# A helical minibinder at the tryptophans of a RES family NAD+ phosphorylase

A tryptophan sits at the centre of this site on the target, a RES family NAD+ phosphorylase from Gammaproteobacteria. Two helices of an 87-residue minibinder meet over its ring, with a second target tryptophan to one side and a patch of charged residues to the other. Every structure and outcome here is computed, and none comes from measurement.

Target sequence: MRQTPRSQAPSWRLSHRRAFRVAKANYADSVEVLLSGDGAREWGGRFNSPGSRAVYCSTTLSLAALEILVHAPRLNVLPEYRFLEVNVPDWAIEHLDRADLGEDTVALGDRRLGAKGILGFSAPSFVNRFERNLVLNPEHPDFRKLVTHGKIQPFPFDRRLLTR

Starting binder sequence: MSRRESEEKRRRLERAFESFKRYAEAYREYSGNVSEMDEEERKLMIEDIELALRYLLRAMRELGADDPELAELARRLFRKVLKILRR

Computed backbone of the complex, before any changes:
């Protein structure tokens, strides 16, 4: 079994995009769990109703950190987080702009995630509108061929962020 | 079916096709370097192109464009590159 021999993408894979799936350590025991969409199915999200699976990713680790911090009920004690780098073909991602989001985002996401032959979409982050999040459909028939990944890694927060 | 729903599906189809056209053009540009690729790299590139084509055809069906002419257009986007790589 051979992993990719180098960190750089070959030039022929021009339209692949890196993103990061981040979750609390107790929900990051395996790649299967991280990419299952179970949390979104249970609780819903900005782009999905409960009952729909979705894998939420950020295009940068810094954006992922901001997303966590904005929604954390208490900043002085955060649980341990882990992350998984994923790589997705950009040609399989529908890139939505701000105007596309002018309606109910849950309904918009449900329509896209309900189309099992569509891998996912990106949208501007509501936390940082100059960066993007990705929402992936783990029920796509070729999900594991389309979405490749690295190894699970710890996602630490600088303690100075946690003392405010 | 509403006019708004039909227009949304058409816009999504147009986006998908434009993305695949850019992808196909990138591979055509790269195909001049095929003599520098080892066998394993060439095999992975063929697999990637075939996956992309399968994805486009499935996406077109999901968006209501199960049209033989569009399917043939999608295949043509990669045909030249695939012929080169499979030698």
């Amino acid at each position: 079994m051979r992993q990719t021999p180098r960190s750089q993408a070959p030039s022929w894979r021009l339209s692949h995009r890196r993103a990061f799936r981040v979750a609390k350590a107790n929900y990051a025991d395996s790649v299967e769990v991280l990419l299952s969409g179970d949390g979104a199915r249970e609780w819903g999200g900005r782009f999905n109703s409960p009952g729909s699976r979705a894998v939420y990713c950020s295009t940068t680790l810094s954006l992922a950190a901001l997303e966590i911090l904005v929604h954390a009920p208490r900043l002085n004690v955060l649980p341990e987080y882990r992350f998984l780098e994923v790589n997705v073909p950009d040609w399989a991602i529908e890139h939505l702009d701000r105007a596309d989001l002018g309606e109910d985002t849950v309904a918009l996401g449900d329509r896209r995630l309900g189309a099992k032959g569509i891998l996912g979409f990106s949208a501007p982050s509501f936390v940082n509108r100059f960066e993007r999040n990705l929402v992936l459909n783990p029920e796509h028939p070729d999900f594991r061929k389309l979405v490749t990944h690295g190894k699970i890694q710890p996602f630490p927060f600088d303690r100075r962020l946690l003392t405010r | 079916m509403s006019r708004r729903e039909s227009e949304e599906k058409r816009r999504r189809l147009e986006r998908a096709f434009e993305s695949f056209k850019r992808y196909a053009e990138a591979y055509r540009e790269y195909s001049g370097n095929v003599s520098e690729m080892d066998e394993e790299e060439r095999k992975l590139m063929i697999e990637d192109i075939e996956l992309a084509l399968r994805y486009l055809l499935r996406a077109m069906r999901e968006l209501g464009a199960d049209d033989p002419e569009l399917a043939e257009l999608a295949r043509r986007l990669f045909r030249k590159v695939l012929k080169i790589l499979r030698r």

The central tryptophan is target Trp91, and the second is target Trp12. All mutations are in the binder. Each design is built on and compared with the template, meaning the best design so far.

## Helix 2 and the charged patch

Asp48Glu lengthens a helix 2 side chain that rests against target Trp12 and forms a salt bridge with target Arg13. Under this mutation, predicted affinity drops sharply. Glu48 keeps the tryptophan contact but loses the salt bridge, and contacts shift as far away as binder Glu8, which parts from target Arg111. The extra methylene may unsettle how this particular template docks.

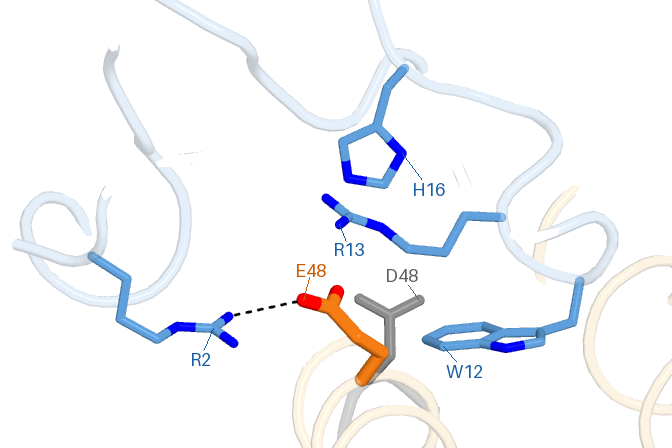
Asp48Glu beside target Trp12, Arg13 and His16, with the old side chain gray, the new one orange and target residues blue. Each close-up shows one of several predicted models, with close polar atoms joined by dashes; some don't hold up in repeat predictions, and the text doesn't count them.

Glu41Phe/Arg58Tyr places two aromatic rings on helix 2. Glu41 only grazes target Pro10 and Trp12, while Arg58 lies over target Gly117 and Pro141 and pairs with Asp142. Modelled binding after these mutations is far worse than the template's. No reliable pose emerges. Tyrosine cannot replace the arginine's charge, which is a plausible cost, though Phe41 may also contribute.

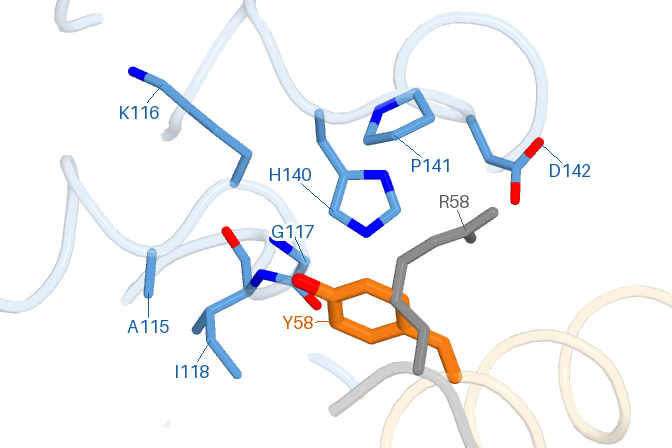
Arg58Tyr, with the variant laid onto the earlier design's pose, near target Gly117, Pro141 and Asp142.

Arg12Val/Ala59Glu alters both helices. On helix 1, Arg12 forms a salt bridge with target Glu94 and lies against the like-charged target Arg112; Ala59 brushes target Gly117 and Ile118. Versus the template, this variant is predicted to be much the weaker binder. Its placement is uncertain, so contacts cannot show whether the lost arginine or the new acid beside a nonpolar surface matters more.

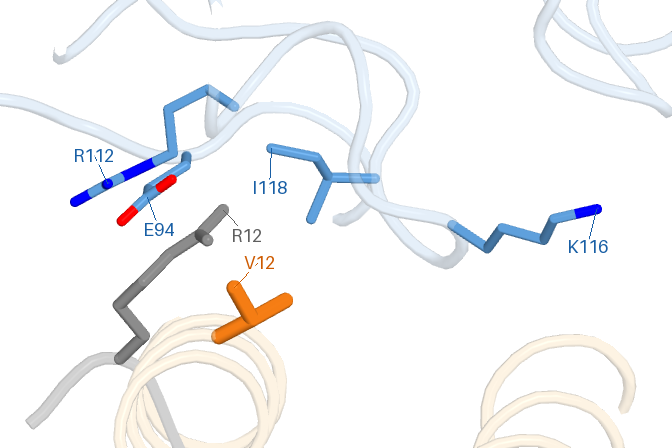
Arg12Val near target Glu94, Arg112 and Ile118.

## The connecting loop and the face toward the tryptophans

Asp38Glu lies in the loop between helices 1 and 2, where the aspartate has no lasting contact with the target. Checked in silico, it looks like an upgrade, and it becomes the template. Glu38 also stays clear of the target, and some packing disappears elsewhere, including binder Tyr27 on target Trp12 and binder Tyr55 on target Ile118. The contacts do not explain the gain.

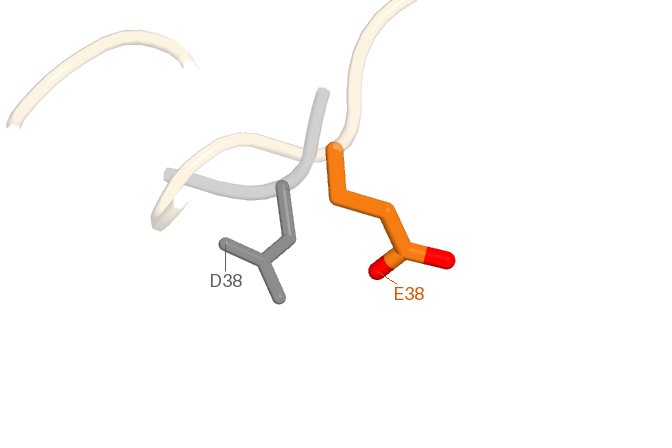
Asp38Glu, with no target residue close enough to be drawn.

Tyr23His/Asp48Glu replaces a helix 1 tyrosine that leans on target Trp91, along with an aspartate that now only skims target Trp12 and His16. The resulting binder is predicted to underperform the template by a wide margin. It finds no dependable pose. The smaller, more polar histidine may cover the tryptophan poorly, but the two effects cannot be separated.

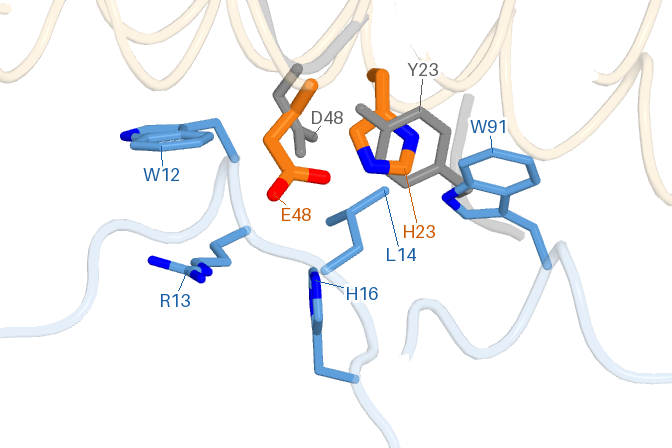
Tyr23His and Asp48Glu around target Trp12, His16 and Trp91.

Ala26Glu/Asp48Glu changes the same lightly engaged aspartate and a helix 1 alanine with no steady partner on the target. In a word, the prediction is worse, and markedly so. Glu26 just reaches target Ser15, while Glu48 packs against target Trp12, pairs with Arg13 and hydrogen-bonds to His16. These favorable-looking contacts do not account for the loss; bringing two carboxylates into one region may carry a cost.

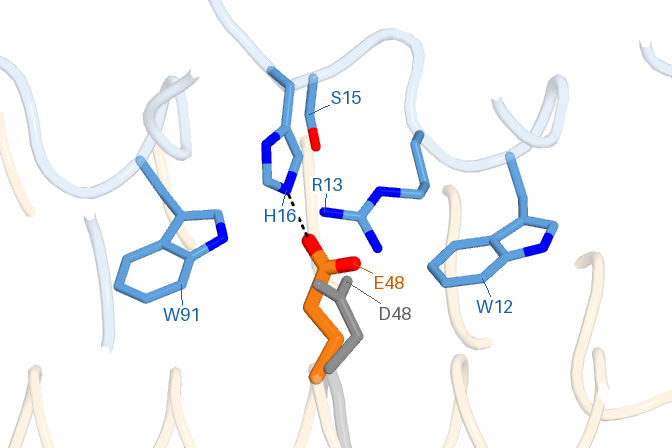
Asp48Glu among target Trp12, Arg13, Ser15 and His16.

Arg15His/Arg22Lys exchanges two helix 1 arginines. Arg15 forms salt bridges with target Glu94 and Asp100, and Arg22 has slight contact with target Asp90. Under this pair, computed affinity falls steeply. His15 only grazes the target around Trp91 and Glu94, and Lys22 holds no contact. A short, mostly neutral histidine cannot sustain the salt bridges, which is the likeliest cause, although it is not tested alone.

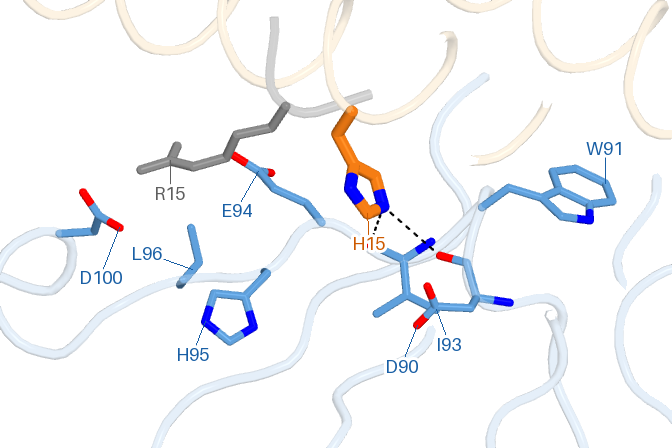
Arg15His near target Trp91, Glu94 and Asp100.

Ser19Asn/Met45Leu involves both tryptophans: Ser19 on helix 1 sits against target Trp91, and Met45 on helix 2 against target Trp12. Predicted binding after these mutations is better than the template's, and both are carried forward. Asn19 keeps the ring contact and adds a hydrogen bond to the backbone of target Ile93. Leu45 merely brushes target Ser11, and binder Arg54 loses its salt bridge to target Asp142. The amide's longer reach may outweigh these losses, but neither mutation is isolated.

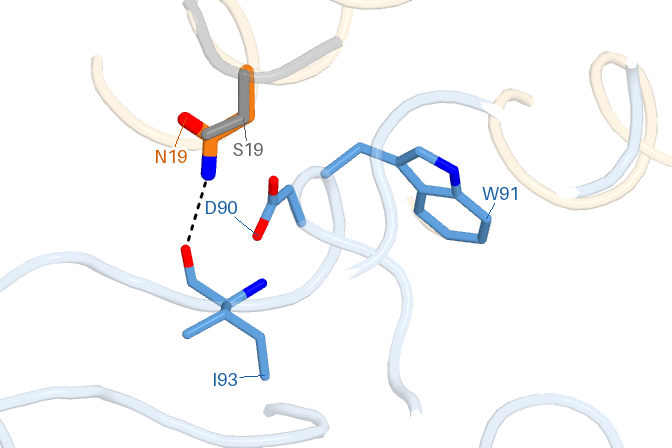
Ser19Asn beside target Asp90, Trp91 and Ile93.

Asp48Glu/Glu62Asn changes two helix 2 acids, the first resting on target Trp12 and the second just within reach of target Lys116. Versus the template, this variant is expected to bind far more weakly. Yet Glu48 pairs with target Arg13 and hydrogen-bonds to His16 and Trp91, while Asn62 bonds to the backbone of target Lys116. The contacts leave the loss unexplained. Polar groups must shed water to form such bonds, so added bonds need not yield a net gain.

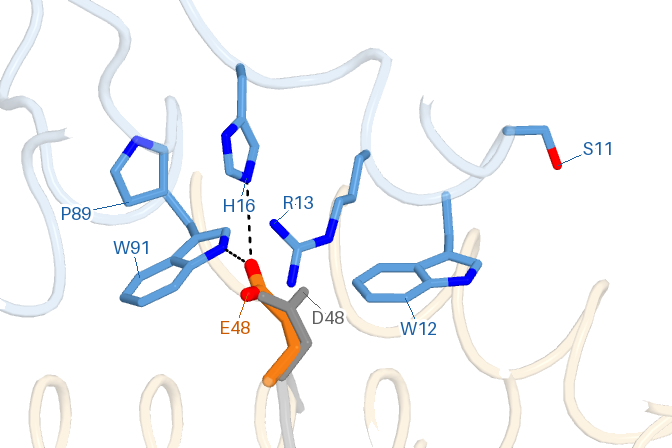
Asp48Glu among target Trp12, Arg13, His16 and Trp91.

## The flanks of the site and the space between the tryptophans

Arg12Met/Leu45Met replaces the arginine lying between target Glu94 and Arg112, and returns the leucine near target Ser11 to methionine. This binder is predicted to outbind the template and takes its place. Met12 packs against target Arg112 and Ile118, Met45 regains target Trp12, and binder Arg54 again pairs with target Asp142. Position 12 gives up a salt bridge but sheds a like-charge repulsion, and its flexible nonpolar chain reaches farther than valine could. Either methionine, or both, may supply the gain.

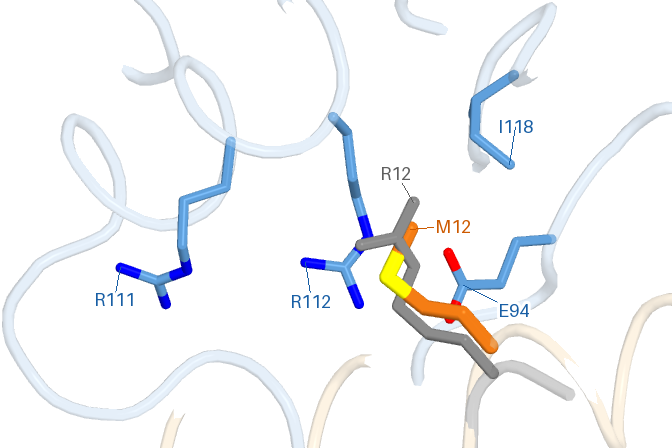
Arg12Met near target Glu94, Arg112 and Ile118.

Val34Thr/Asp48Glu combines a loop position that has no stable target contact with the aspartate on target Trp12. Summed up in a word, the computed effect is neutral, and the template stays. Thr34 remains away from the target. Glu48 fits against target Trp12, His16 and Trp91 and hydrogen-bonds to the latter two, perhaps only repaying the cost of burying its charge.

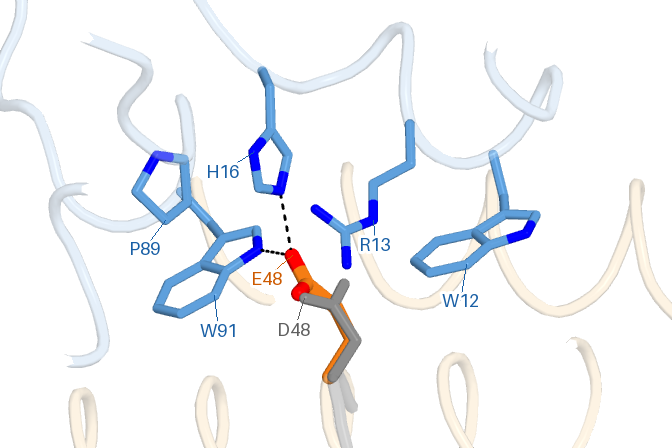
Asp48Glu beside target Trp12, His16 and Trp91.

Ile46Leu/Asp48Glu changes that aspartate together with a helix 2 isoleucine that does not engage the target. Checked in silico, it looks like a wash. Leu46 gains no contact, and Glu48 again hydrogen-bonds to target His16 and Trp91. Exchanging similar hydrophobic residues outside the interface plausibly changes little.

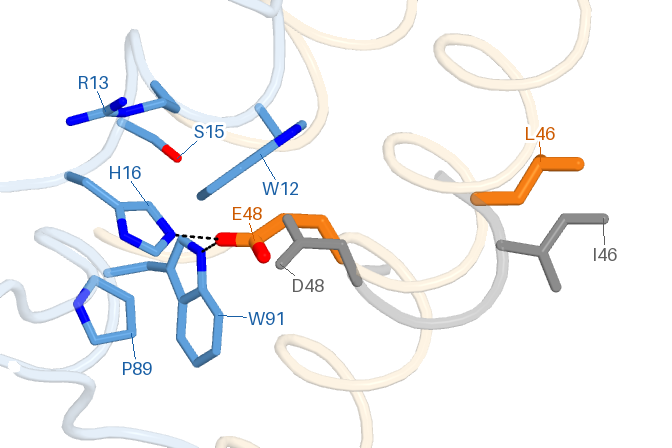
Ile46Leu and Asp48Glu, with target Trp12, His16 and Trp91.

Tyr30His/Asp48Ser alters two neighbours of target Trp12; Tyr30, on helix 1, also covers target Pro10 and Ser11. The modelled binder roughly matches the template. His30 packs against target Pro10 and Trp12 and hydrogen-bonds to the tryptophan, while Ser48 scarcely reaches either ring. The acid at position 48 seems dispensable here, although the histidine could be offsetting its loss.

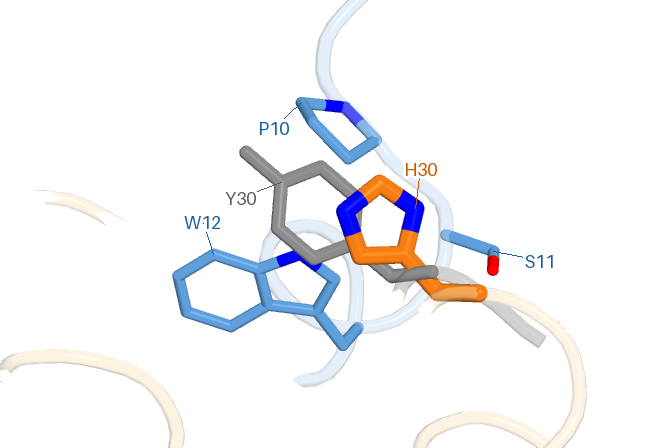
Tyr30His beside target Pro10, Ser11 and Trp12.

## The charged rim and the central tryptophan

Glu5Ser/Arg54Lys changes a helix 1 glutamate that grazes target Arg111 and a helix 2 arginine that pairs with target Asp142, close to target Lys145. Under these mutations, predicted affinity holds about steady. Ser5 has no lasting contact, and binder Tyr30 slips off target Trp12. Lys54 keeps both the salt bridge and the like-charged neighbour, suggesting that either positive side chain serves.

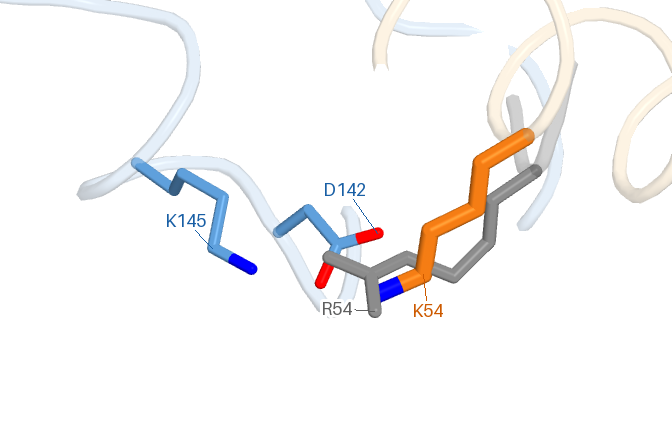
Arg54Lys near target Asp142 and Lys145.

Asp48Glu is now made alone on the current template, where the aspartate still rests on target Trp12. Computed binding is on par with the template's, and Asp48 is retained. Glu48 trades that contact for packing on target Trp91 and hydrogen bonds to His16 and Trp91. The same mutation is very costly in the starting design, so its effect appears to depend on the rest of the binder.

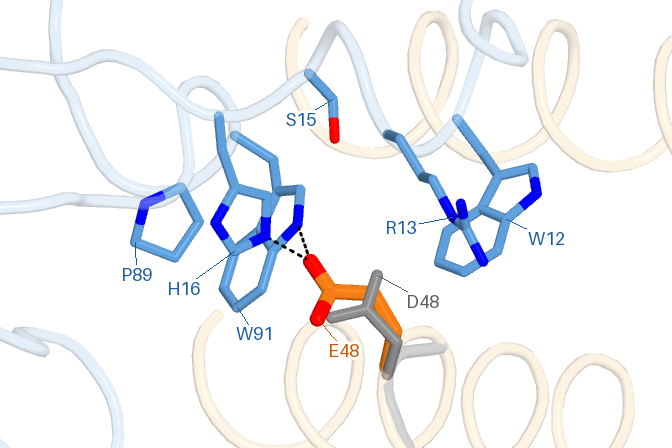
Asp48Glu near target Trp12, His16, Pro89 and Trp91.

Glu8Met/Tyr23Trp changes two helix 1 residues. Glu8 forms salt bridges with target Arg111 and Arg112, and Tyr23 lies against target Ser15 and Trp91. In a word, the prediction is worse, by a large margin. Met8 touches both arginines but cannot balance their charge, and Trp23 keeps target Trp91 while losing Ser15. The missing salt bridges are a likely cause, though the bulkier ring may share the cost.

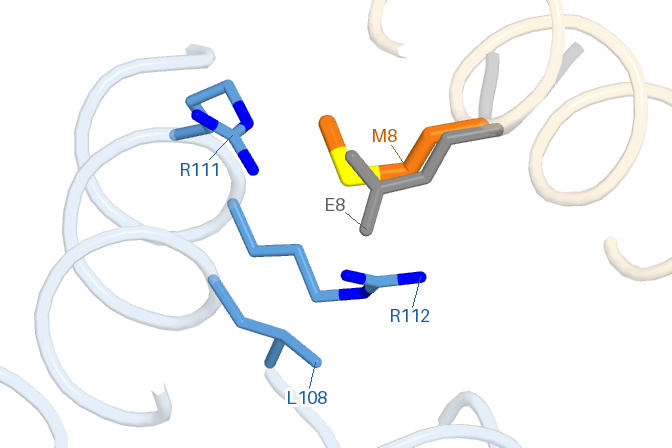
Glu8Met beside target Leu108, Arg111 and Arg112.

## The whole interface

The best design carries Arg12Met/Ser19Asn/Asp38Glu, with position 45 back at its original methionine. It is predicted to bind far better than the starting design, and its interface is modelled with confidence.

Final binder sequence: MSRRESEEKRRMLERAFENFKRYAEAYREYSGNVSEMEEEERKLMIEDIELALRYLLRAMRELGADDPELAELARRLFRKVLKILRR

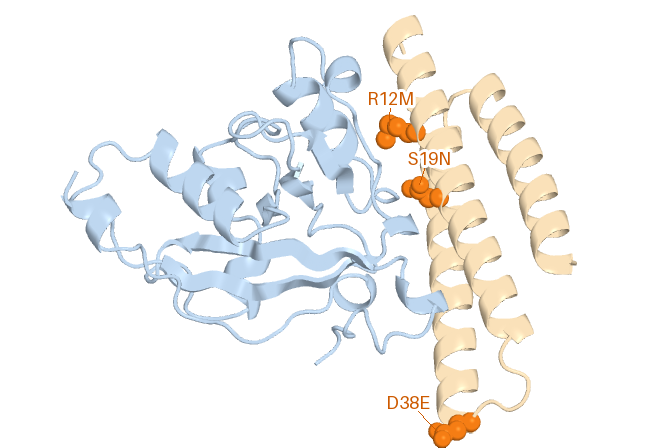
The whole final complex, with the target pale blue, the binder pale orange and the side chains that differ from the start as orange spheres.

The predictions favor a binder that covers both tryptophans. Binder Asn19, Tyr23, Leu51, Ala52 and Tyr55 surround target Trp91, with Asn19 and the never-mutated Tyr55 also hydrogen-bonding to the target backbone. Binder Tyr30, Leu44 and Met45 give target Trp12 aromatic and aliphatic cover. In the binder's loop, glutamate is preferred to aspartate at 38, for no reason visible in the contacts.

Around this core, the favored binder offers complementary charges: an acid at 8 for target Arg111 and Arg112, arginine at 15 for target Glu94 and Asp100, and positive side chains at 54 and 58 for target Asp142. At 12 it carries an uncharged methionine against target Arg112 and Ile118.

Designs that remove the charge at 8, 15 or 58, or replace Tyr23, are all predicted to bind far worse, so these changes are best avoided, though each comes with a second mutation. Glutamate at 48 appears only in designs that are neutral or much worse, however attractive its modelled hydrogen bonds look.